A lysine on a loop near the C-terminal end of the target is the most distinctive residue of this site, because two aspartates of the antibody light chain grip it while a glutamate sits beside it in the target's own sequence. The target is the sulfur reduction protein DsrE from a Nitrospirota bacterium, and the binder is an antibody Fv. Structures and verdicts on binding were all computed, and no experiment has tested them.

Target, DsrE: MSLERQKKLVILQTSGLDTPFRLPSPFFIATAAAAMEMEAIMVFTAKGCGILKKGEAAKVLIKKGGKSIAYFLNLALDAGVKFYYCQPGLELMDMSADELIKEVDGVIGAAAFVDMVQEADIVLTF
Starting heavy and light variable domains: VH: EVQLVESGGGLVQPGGSLRLSCAASGFSLDDYGTHWVRQAPGKGLEWVASIFPEYDFIYYADSVKGRFTISADTSKNTAYLQMNSLRAEDTAVYYCARQDFGRGLDYWGQGTLVTVSS VL: DIQMTQSPSSLSASVGDRVTITCRASQSNPKGLAWYQQKPGKAPKLLIYSVDDLQSGVPSRFSGSRSGTDFTLTISSLQPEDFATYYCQQQQFMILTFGQGTKVEIK

Computed backbone of the complex, before any changes:
């Protein structure tokens, strides 16, 4: 009898493409959580919203000759990681929602985020 | 040019073993997912196994779990499917296919025929 | 496990017809449905990924759409070279599921 409910991991992604060496870890950790059959969610805010702008992650390499941020983003998408963004974060970046990749699952506000993390087993911020 | 070439198919008796190879060129297996998909004569497509070598993610269809082993040798840019305890229902053309992350199976090999018969 | 029910199993149509093929998924998957074309004796060819993204080199007469758990491949004006079998495919984690296939025959 399986009585274990699905565990939930939530990442609040605040850093963006201006600090590329910070970015592989959150995507890889979310991917690993999804591979472990957890519900894995990334919530993008502040400069993190810039990662979700169409085409931008592909332009940024971790290091010379290395993988782009898009490699890690696409791996997380294939693993079933859910992506949400914060509307004020888009506004600070002078972006609109139609500039985002289509794989974004939705928008989340502060109250909804707090409700989400109250139900989460693991909460990380990058 | 991106290419995948399967080899190792043939006729084998039930209970026997066979090792399939999928030699890749034009890209590194380390950067992509590799899938084995089979098709029995006159039937549809059936997923068999997957490997993502860089992260060591390996998955099998229930119908082959415990009998088949997928692996990769990234130094040879080749994936393998070791098939043990073969059954008549394993008779199929076996394709290997590449998956670009966030996309579908964009490149497929020509397939290699495996026939399991007395 | 995700189940994919593809319909119809076969159809006949004339050159120039609008053709629609449907896959129904047993559960919602917002990110990963692809469509493949397979001609006899050949490997499958990717047509559409992520529900509605056209693979490079695929003619624009092919399109994909979604309504809930129902996914549709449309060929707006059937051409003689479109005689083939079509498969939908979904992925959950690293597990792939194919539909049963739809054979398109030219009248």
């Amino acid at each position: 009898m399986s009585l274990e409910r699905q565990k939930k991991l939530v990442i609040l992604q605040t850093s963006g493409l201006d600090t590329p060496f910070r970015l592989p870890s959150p995507f890889f950790i979310a991917t690993a959580a999804a591979a472990m059959e957890m519900e894995a969610i990334m919530v993008f805010t502040a400069k993190g919203c810039g990662i979700l702008k169409k085409g931008e992650a592909a332009k940024v390499l971790i290091k010379k000759g290395g993988k782009s941020i898009a490699y890690f983003l696409n791996l997380a998408l294939d693993a079933g990681v859910k992506f949400y963004y914060c509307q004020p974060g888009l506004e600070l970046m002078d972006m609109s929602a139609d500039e985002l990749i289509k794989e974004v699952d939705g928008v989340i506000g502060a109250a909804a985020f707090v409700d989400m993390v109250q139900e989460a087993d693991i909460v990380l911020t990058f | 040019e991106v290419q995948l070439v399967e080899s190792g198919g043939g006729l084998v008796q039930p209970g026997g073993s066979l090792r399939l190879s999928c030699a890749a060129s034009g890209f590194s297996l380390d950067d992509y997912g590799t899938h084995w998909v089979r098709q029995a004569p006159g039937k549809g497509l059936e997923w068999v196994a997957s490997i993502f070598p860089e992260y060591d993610f390996i998955y099998y269809a229930d119908s082959v779990k415990g009998r088949f082993t997928i692996s990769a040798d990234t130094s040879k840019n080749t994936a393998y499917l070791q098939m043990n305890s073969l059954r008549a229902e394993d008779t199929a053309v076996y394709y290997c296919a590449r998956q670009d992350f966030g996309r579908g199976l964009d490149y497929w090999g020509q397939g290699t025929l495996v026939t399991v018969s007395s | 496990d995700i189940q994919m029910t593809q319909s119809p199993s076969s159809l006949s149509a004339s050159v120039g017809d609008r053709v629609t093929i449907t896959c129904r998924a047993s559960q919602s998957n917002p990110k990963g449905l692809a469509w493949y074309q397979q001609k006899p004796g050949k490997a499958p060819k990717l047509l559409i990924y992520s529900v509605d993204d056209l693979q490079s080199g695929v003619p624009s007469r092919f399109s994909g759409s979604r309504s809930g758990t129902d996914f549709t491949l449309t060929i707006s004006s059937l051409q003689p070279e479109d005689f083939a079998t079509y498969y939908c495919q979904q992925q959950q984690f690293m597990i792939l599921t194919f539909g049963q296939g739809t054979k398109v025959e030219i009248k």

Numbering is sequential along each chain. The lysine is target Lys102, modelled in salt bridges with light Asp52 and Asp53, with target Glu103 next to it. Light Lys31 paired with target Asp105, and the backbone of light Ser50 hydrogen-bonded to Lys102. The heavy chain covered helical target residues: Phe57 lay on Thr31 and Ala35, Tyr55 on Phe28, Tyr71 and Leu75, and Phe101 on Tyr71, Asn74, Leu75 and Asp78. Heavy Glu54 formed a salt bridge with target Lys67.

## Candidate 1: light Y49N/D52S/D53P/F93M

These four replacements were made together in the starting design. Light Tyr49 had only grazed target Lys102, whereas Asp52 and Asp53 both formed salt bridges with it; Asp53 also lay close to the like-charged Glu103. Light Phe93 rested on target Ala34. The combination was predicted to be severely harmful, and the model gave no reliable placement from which new contacts could be read. Loss of both negative charges facing Lys102 is a plausible contributor, but the four effects cannot be separated.

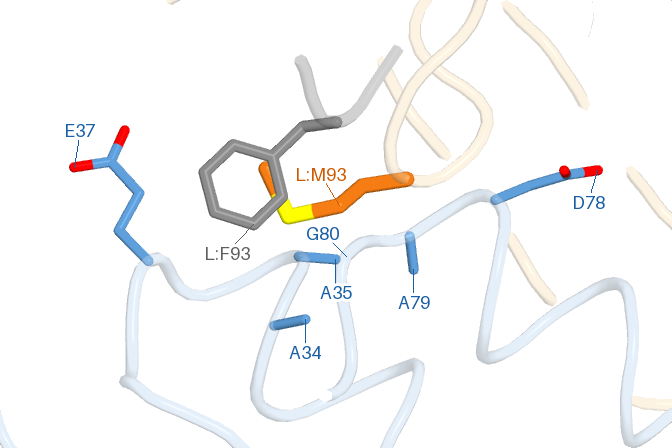
Light F93M near target Ala34, Ala35, Glu37, Asp78, Ala79 and Gly80, with the old side chain gray, the new one orange and target residues blue. Dashes in these pictures mark polar contacts in a single prediction; a bond that most other predictions lack is treated as absent in the text.

## Candidate 2: heavy Y55R/F57L/F101S with light F93I

This candidate also started from the original design. Three of the replaced residues were heavy-chain aromatics: Tyr55 on target Phe28, Tyr71 and Leu75; Phe57 on Thr31 and Ala35; and Phe101 on Tyr71, Asn74, Leu75 and Asp78. The fourth, light Phe93, touched Ala34. Together the changes were predicted to be severely harmful, again without a trustworthy pose. Four aromatic side chains disappeared at once, which probably cost packing, though no single one can be blamed.

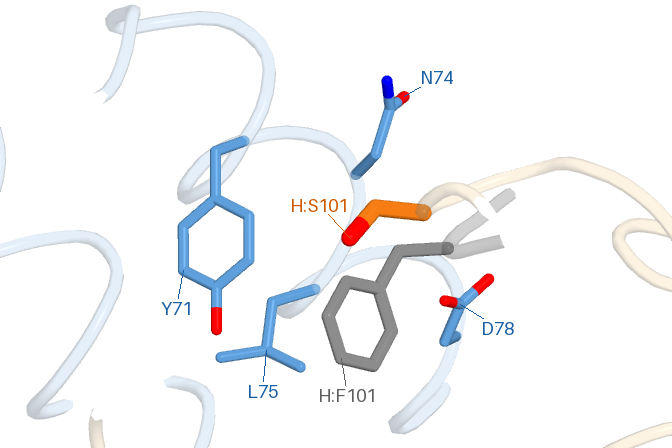
Heavy F101S beside target Tyr71, Asn74, Leu75 and Asp78.

## Candidate 3: heavy F57H

Here one residue changed in the starting design. Heavy Phe57 had packed against target Thr31 and Ala35. Histidine was predicted to be harmful, by a clear but not extreme margin, and its contacts could not be assigned with confidence. A likely reason is that the more polar imidazole suits the neighborhood of Ala35 less well than a phenyl ring does.

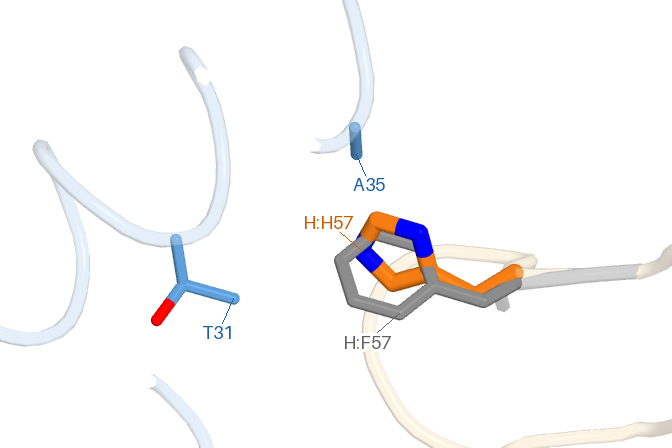
Heavy F57H, laid onto the earlier design's pose, with target Thr31 and Ala35.

## Candidate 4: light Q91N

Light Gln91 in the starting design made only marginal contact with target Asp78. Shortening it to asparagine was predicted to be helpful, so this replacement was carried forward in the best design so far. Asn91 itself still made only light contact with Asp78. The visible differences lay elsewhere: heavy Asp31 gained a salt bridge with target Lys67 and a backbone hydrogen bond to Tyr71, and heavy Phe52 came to rest on Leu75. In exchange, heavy Phe57 left Thr31, heavy Phe101 left Tyr71 and light Phe93 left Ala34. The local contacts do not explain the gain.

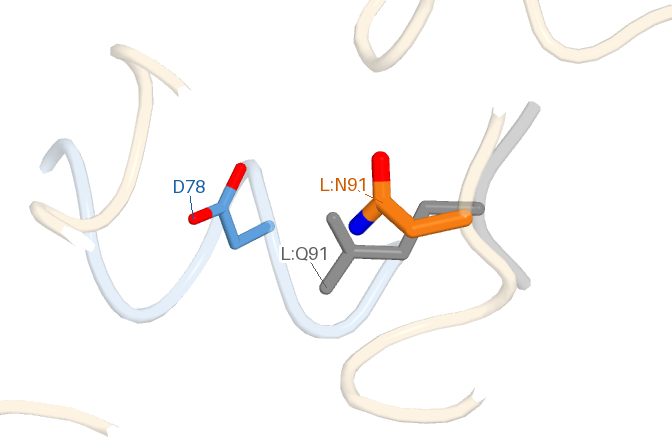
Light Q91N and target Asp78.

## Candidate 5: heavy F52L/R103Y with light G32A/Q92N

Four replacements were added to the design carrying light Asn91. Heavy Phe52 had packed on target Leu75; heavy Arg103, light Gly32 and light Gln92 had no lasting target contact. The set was predicted to be strongly helpful, and all four were carried forward. The new residues touched the target only lightly: Leu52 near Tyr71 and Leu75, Tyr103 near Asn74, Ala32 near Asp78, and Asn92 near Ala34, Asp78 and Ala79. Heavy Phe57 moved from Ala35 to Phe28, while heavy Phe101 regained Tyr71 and added a backbone hydrogen bond to Asn74. Light Phe93 no longer packed on Asp78. Better placement of Phe101 may have mattered, but credit cannot be divided among the four.

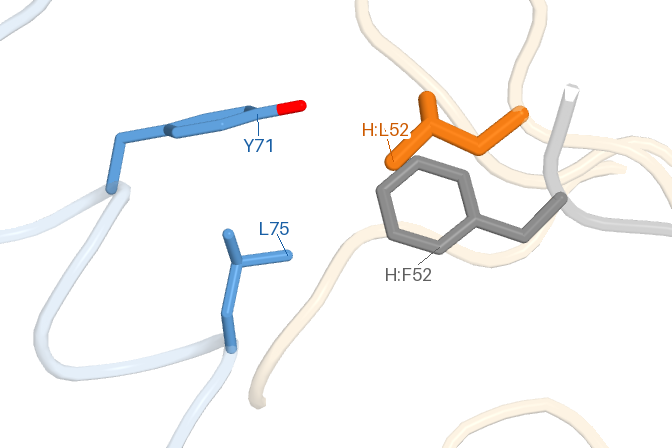
Heavy F52L with target Tyr71 and Leu75.

## Candidate 6: heavy Y55E

In the best design so far, heavy Tyr55 packed on target Phe28. Glutamate in its place was predicted to be harmless, with no real change in either direction, and was not carried forward. Glu55 still lay against Phe28. Light Ser50 gained a hydrogen bond to Glu103, while heavy Asp31 lost its packing on Lys67 and its backbone hydrogen bond to Tyr71. The aromatic ring is apparently not essential here, perhaps because the carbon chain of glutamate can also cover Phe28.

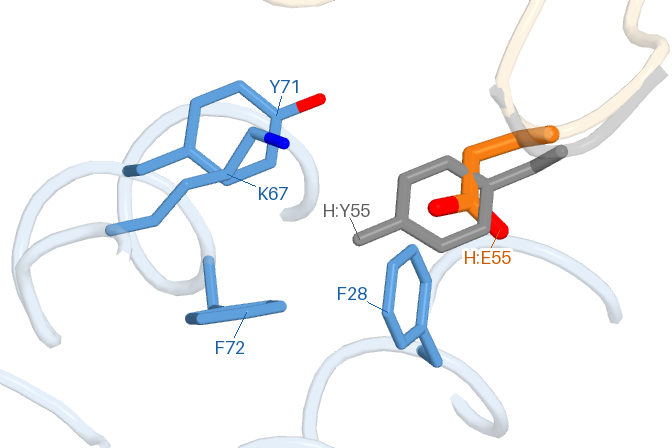
Heavy Y55E near target Phe28, Lys67, Tyr71 and Phe72.

## Candidate 7: heavy F101G/G102Y with light S50A/D52S

Before these changes, heavy Phe101 packed on target Tyr71, Asn74, Leu75 and Asp78 and bonded to Asn74 through its backbone. The backbone of heavy Gly102 bonded to Asp78, that of light Ser50 to Lys102, and light Asp52 formed a salt bridge with Lys102. The combination was predicted to be severely harmful, and no dependable binding pose emerged. It removed both a large aromatic contact and a charge facing Lys102, so either could have contributed. The best design so far stood.

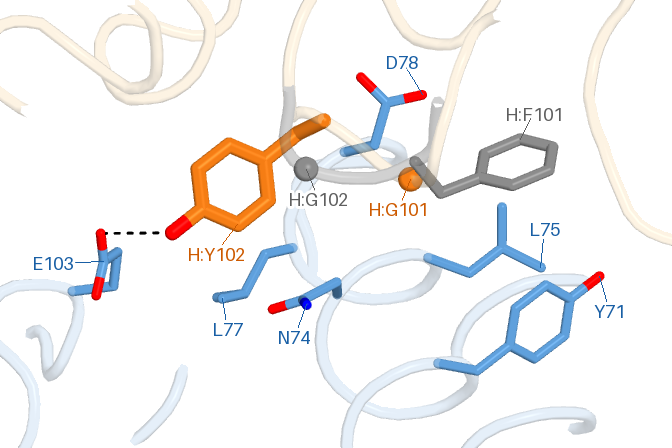
Heavy F101G and G102Y around target Tyr71, Asn74, Leu75, Leu77, Asp78 and Glu103.

## Candidate 8: heavy G102F

This replacement tested position 102 alone. Heavy Gly102 offered its backbone to target Asp78 in a hydrogen bond. Phenylalanine was predicted to be harmful and was set aside. The hydrogen bond survived, and the new ring even packed on Asn74, Leu77 and Glu103, while light Phe93 gained contact with Asp78. The contacts alone therefore do not explain the loss; the space taken by a bulky side chain where there had been none is a possible cause.

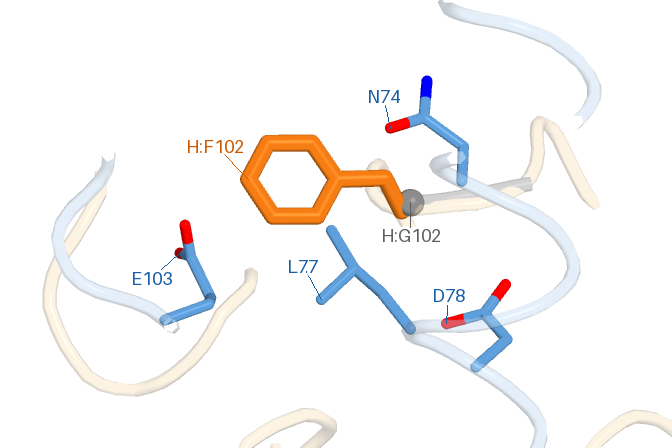
Heavy G102F beside target Asn74, Leu77, Asp78 and Glu103.

## Candidate 9: light N29L

Light Asn29, in the best design so far, used its side chain to hydrogen-bond to the backbone of target Leu77 and Asp78, and it packed on Gly80. Leucine was predicted to be severely harmful. Leu29 kept no steady contact with the target. Heavy Gln99 lost its hydrogen bond to Asp78, heavy Phe101 its packing on Tyr71 and light Phe93 its packing on Thr31, although Phe93 gained Asp78. The likely reason is simple: leucine's side chain cannot form hydrogen bonds.

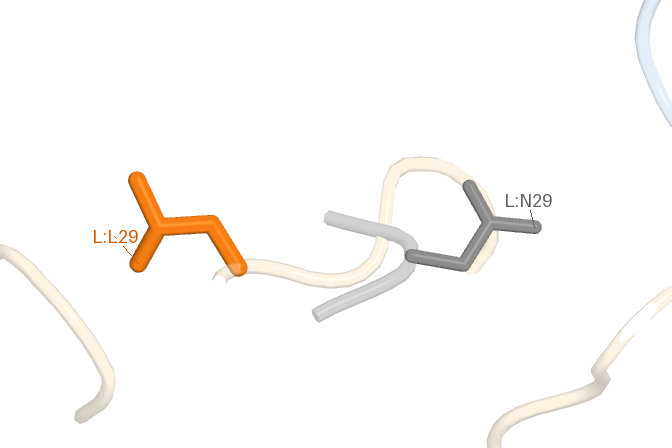
Light N29L, with the old binder laid onto the new pose and no target residue close enough to be drawn.

## Candidate 10: heavy Y103R with light A32G/N91Q/I95P

Three of these replacements restored residues of the starting design; only I95P was new. Heavy Tyr103 had brushed target Asn74, light Ala32 had brushed Asp78, and the side chain of light Asn91 had hydrogen-bonded to the backbone of Asp78. Light Ile95 had no steady target contact. Together they were predicted to be severely harmful, with no interface modelled reliably enough to describe. The cause cannot be assigned to any one of them, and the best design so far was kept.

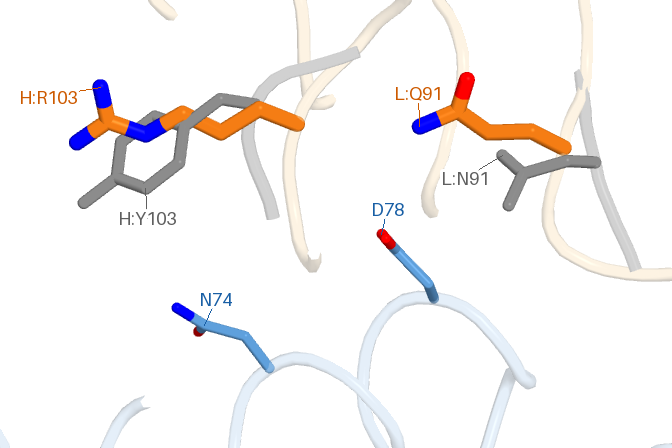
Light N91Q and heavy Y103R, laid onto the earlier design's pose, with target Asn74 and Asp78.

## Candidate 11: heavy D31V/Y59H/F101L with light N92T

Heavy Asp31 had packed on target Lys67, formed a salt bridge with it, and hydrogen-bonded through its backbone to Tyr71. Heavy Tyr59 grazed Ala35, and light Asn92 lightly touched Ala34, Asp78 and Ala79. Heavy Phe101 held its broad contact with Tyr71, Asn74, Leu75 and Asp78, plus the backbone bond to Asn74. This group was predicted to be severely harmful and was dropped, its new contacts left unresolved. Valine cannot replace the charge facing Lys67, which may be part of the reason.

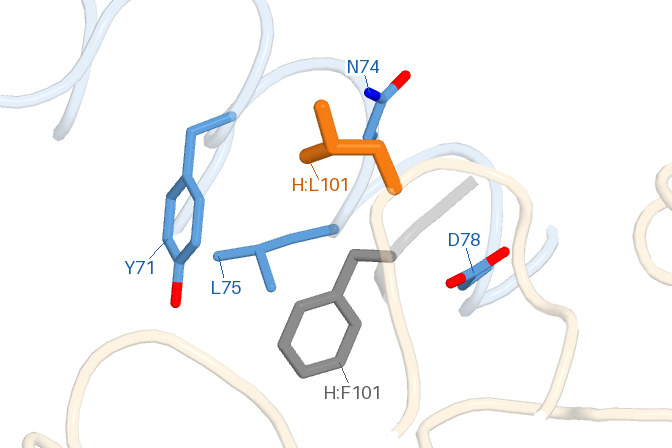
Heavy F101L, laid onto the earlier design's pose, with target Tyr71, Asn74, Leu75 and Asp78.

## Candidate 12: light D52Y

Light Asp52 formed a salt bridge with target Lys102 in the best design so far. Tyrosine was predicted to be harmful, a plain step down, and was not kept. Tyr52 packed on Lys102 instead, and the backbone hydrogen bond from light Ser50 to the same lysine was lost. Contact with Lys102 thus remained, but a neutral ring probably compensates poorly for the missing negative charge.

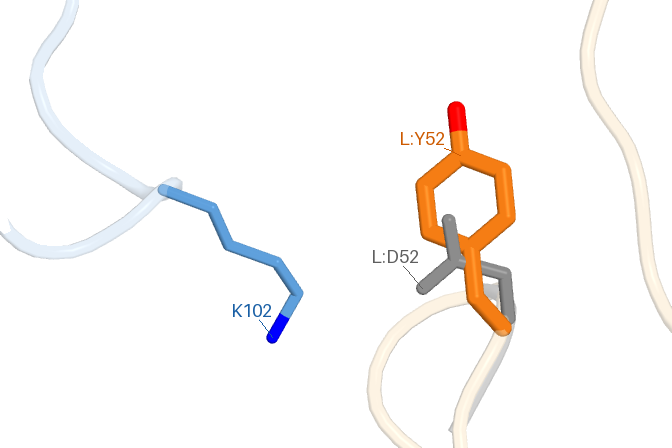
Light D52Y and target Lys102.

## Candidate 13: heavy F101Y

Heavy Phe101 packed on target Tyr71, Asn74, Leu75 and Asp78, with a backbone hydrogen bond to Asn74. Tyrosine differs from it by a single hydroxyl, yet the replacement was predicted to be severely harmful. The modelled pose was too uncertain to show what Tyr101 touched. The added bulk and polarity of the hydroxyl may fit this packed spot badly. The best design so far remained in place.

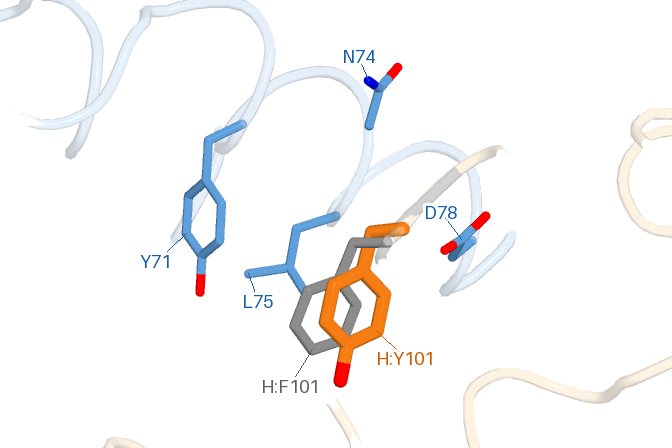
Heavy F101Y beside target Tyr71, Asn74, Leu75 and Asp78.

## Candidate 14: heavy E54Y/D100L/F101L with light F93L

Heavy Glu54 had formed a salt bridge with target Lys67, and heavy Asp100 had only skimmed Asp78. Heavy Phe101 made the contacts described for the previous candidate. Light Phe93 packed on Thr31, Leu75 and Ala79 and shared a backbone-to-backbone hydrogen bond with Asp78. The four replacements were predicted to be severely harmful and were discarded; no pose was firm enough to interpret. Two aromatic rings and a charge partner for Lys67 were lost together, so their shares remain unknown.

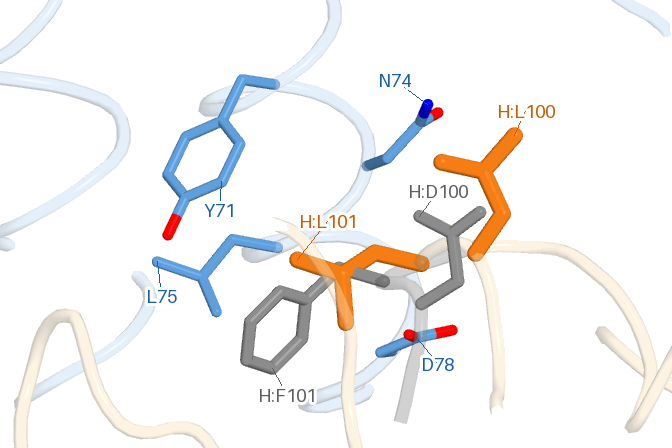
Heavy F101L and D100L near target Tyr71, Asn74, Leu75 and Asp78.

## Candidate 15: light A32M

Light Ala32 made slight contact with target Asp78. Methionine was predicted to be harmless, essentially level with the best design so far, which was retained. Met32 packed on Leu77, light Ser50 gained hydrogen bonds to Lys102 and Glu103, and light Phe93 gained contact with Asp78. Why these additions brought no predicted benefit is not clear from the contacts.

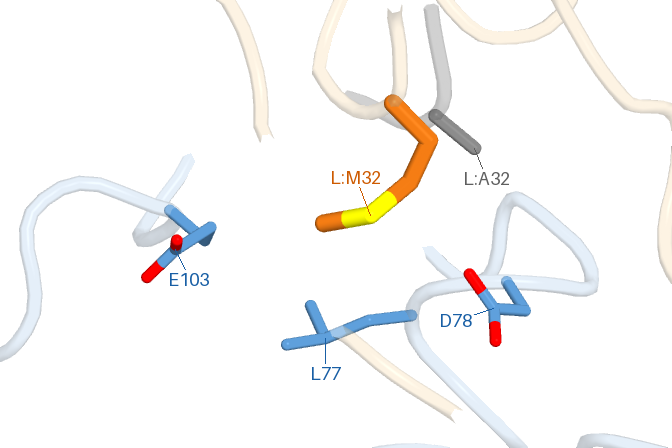
Light A32M with target Leu77, Asp78 and Glu103.

## Candidate 16: heavy G102L

Heavy Gly102 again began with its backbone hydrogen-bonded to target Asp78. Leucine was predicted to be severely harmful. Leu102 packed on Asn74, Leu77 and Glu103, but the bond to Asp78 was gone. So were the backbone bond from heavy Phe101 to Asn74, the packing of light Asn29 on Gly80 and the hydrogen bond from light Lys31 to the backbone of Glu103. Light Asn91 gained a hydrogen bond to Asp78. As with phenylalanine, side-chain bulk at this position is the probable problem.

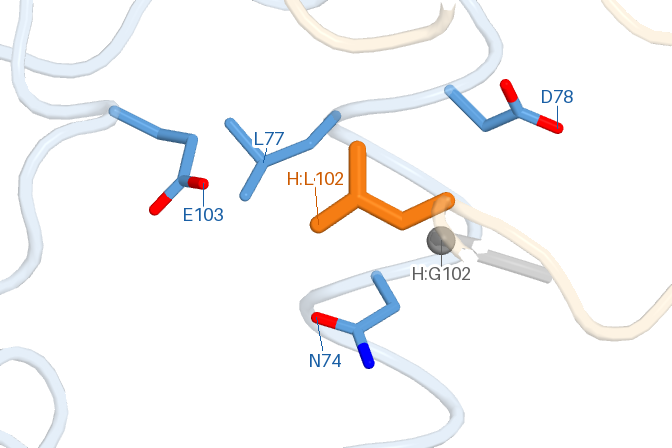
Heavy G102L beside target Asn74, Leu77, Asp78 and Glu103.

## What this target wants from a binder

The best design overall was candidate 5, which carries light Q91N, heavy F52L/R103Y and light G32A/Q92N. It was predicted to be far better than the starting design, with a confidently modelled interface.

Final heavy and light variable domains: VH: EVQLVESGGGLVQPGGSLRLSCAASGFSLDDYGTHWVRQAPGKGLEWVASILPEYDFIYYADSVKGRFTISADTSKNTAYLQMNSLRAEDTAVYYCARQDFGYGLDYWGQGTLVTVSS VL: DIQMTQSPSSLSASVGDRVTITCRASQSNPKALAWYQQKPGKAPKLLIYSVDDLQSGVPSRFSGSRSGTDFTLTISSLQPEDFATYYCQQNNFMILTFGQGTKVEIK

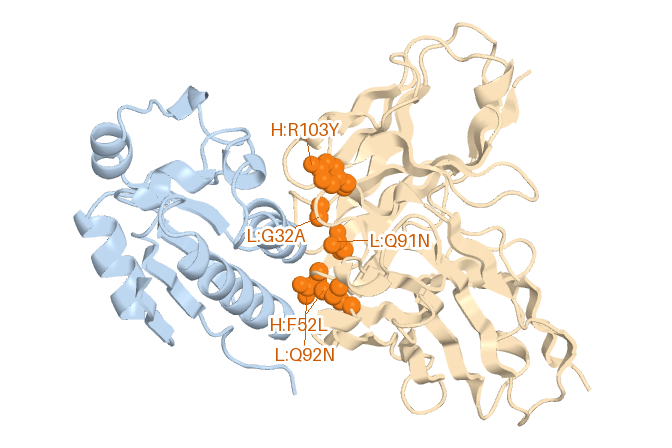
The whole final complex, with the target pale blue, the binder pale orange and the side chains that differ from the start shown as orange spheres.

The predictions favor phenylalanine at heavy 101, against target Tyr71, Asn74, Leu75 and Asp78. Even tyrosine was strongly disfavored there, and glycine, serine and leucine appeared only in failed combinations. Next to it, heavy 102 should stay glycine, since both bulky replacements lowered the prediction despite adding contacts. Light 29 needs a side chain that can hydrogen-bond to the backbone of Leu77 and Asp78, as asparagine does.

At Lys102, a negative charge at light 52 is favored over an aromatic ring. Light Asp53 probably helps, but was changed only in company. The same doubt applies to heavy Asp31 and Glu54, which face Lys67, and to light Phe93. Light Lys31, paired with Asp105, was never varied. An aromatic residue at heavy 57 is favored over histidine, though that comparison was made only in the starting design.

Some positions are more forgiving: heavy 55 accepted glutamate and light 32 accepted methionine without a predicted penalty. Asparagine at light 91 helped on its own, while the four later gains can be credited only as a set. What to avoid is bulk at heavy 102, loss of hydrogen bonding at light 29, and any assumption that more contacts mean a better predicted binder.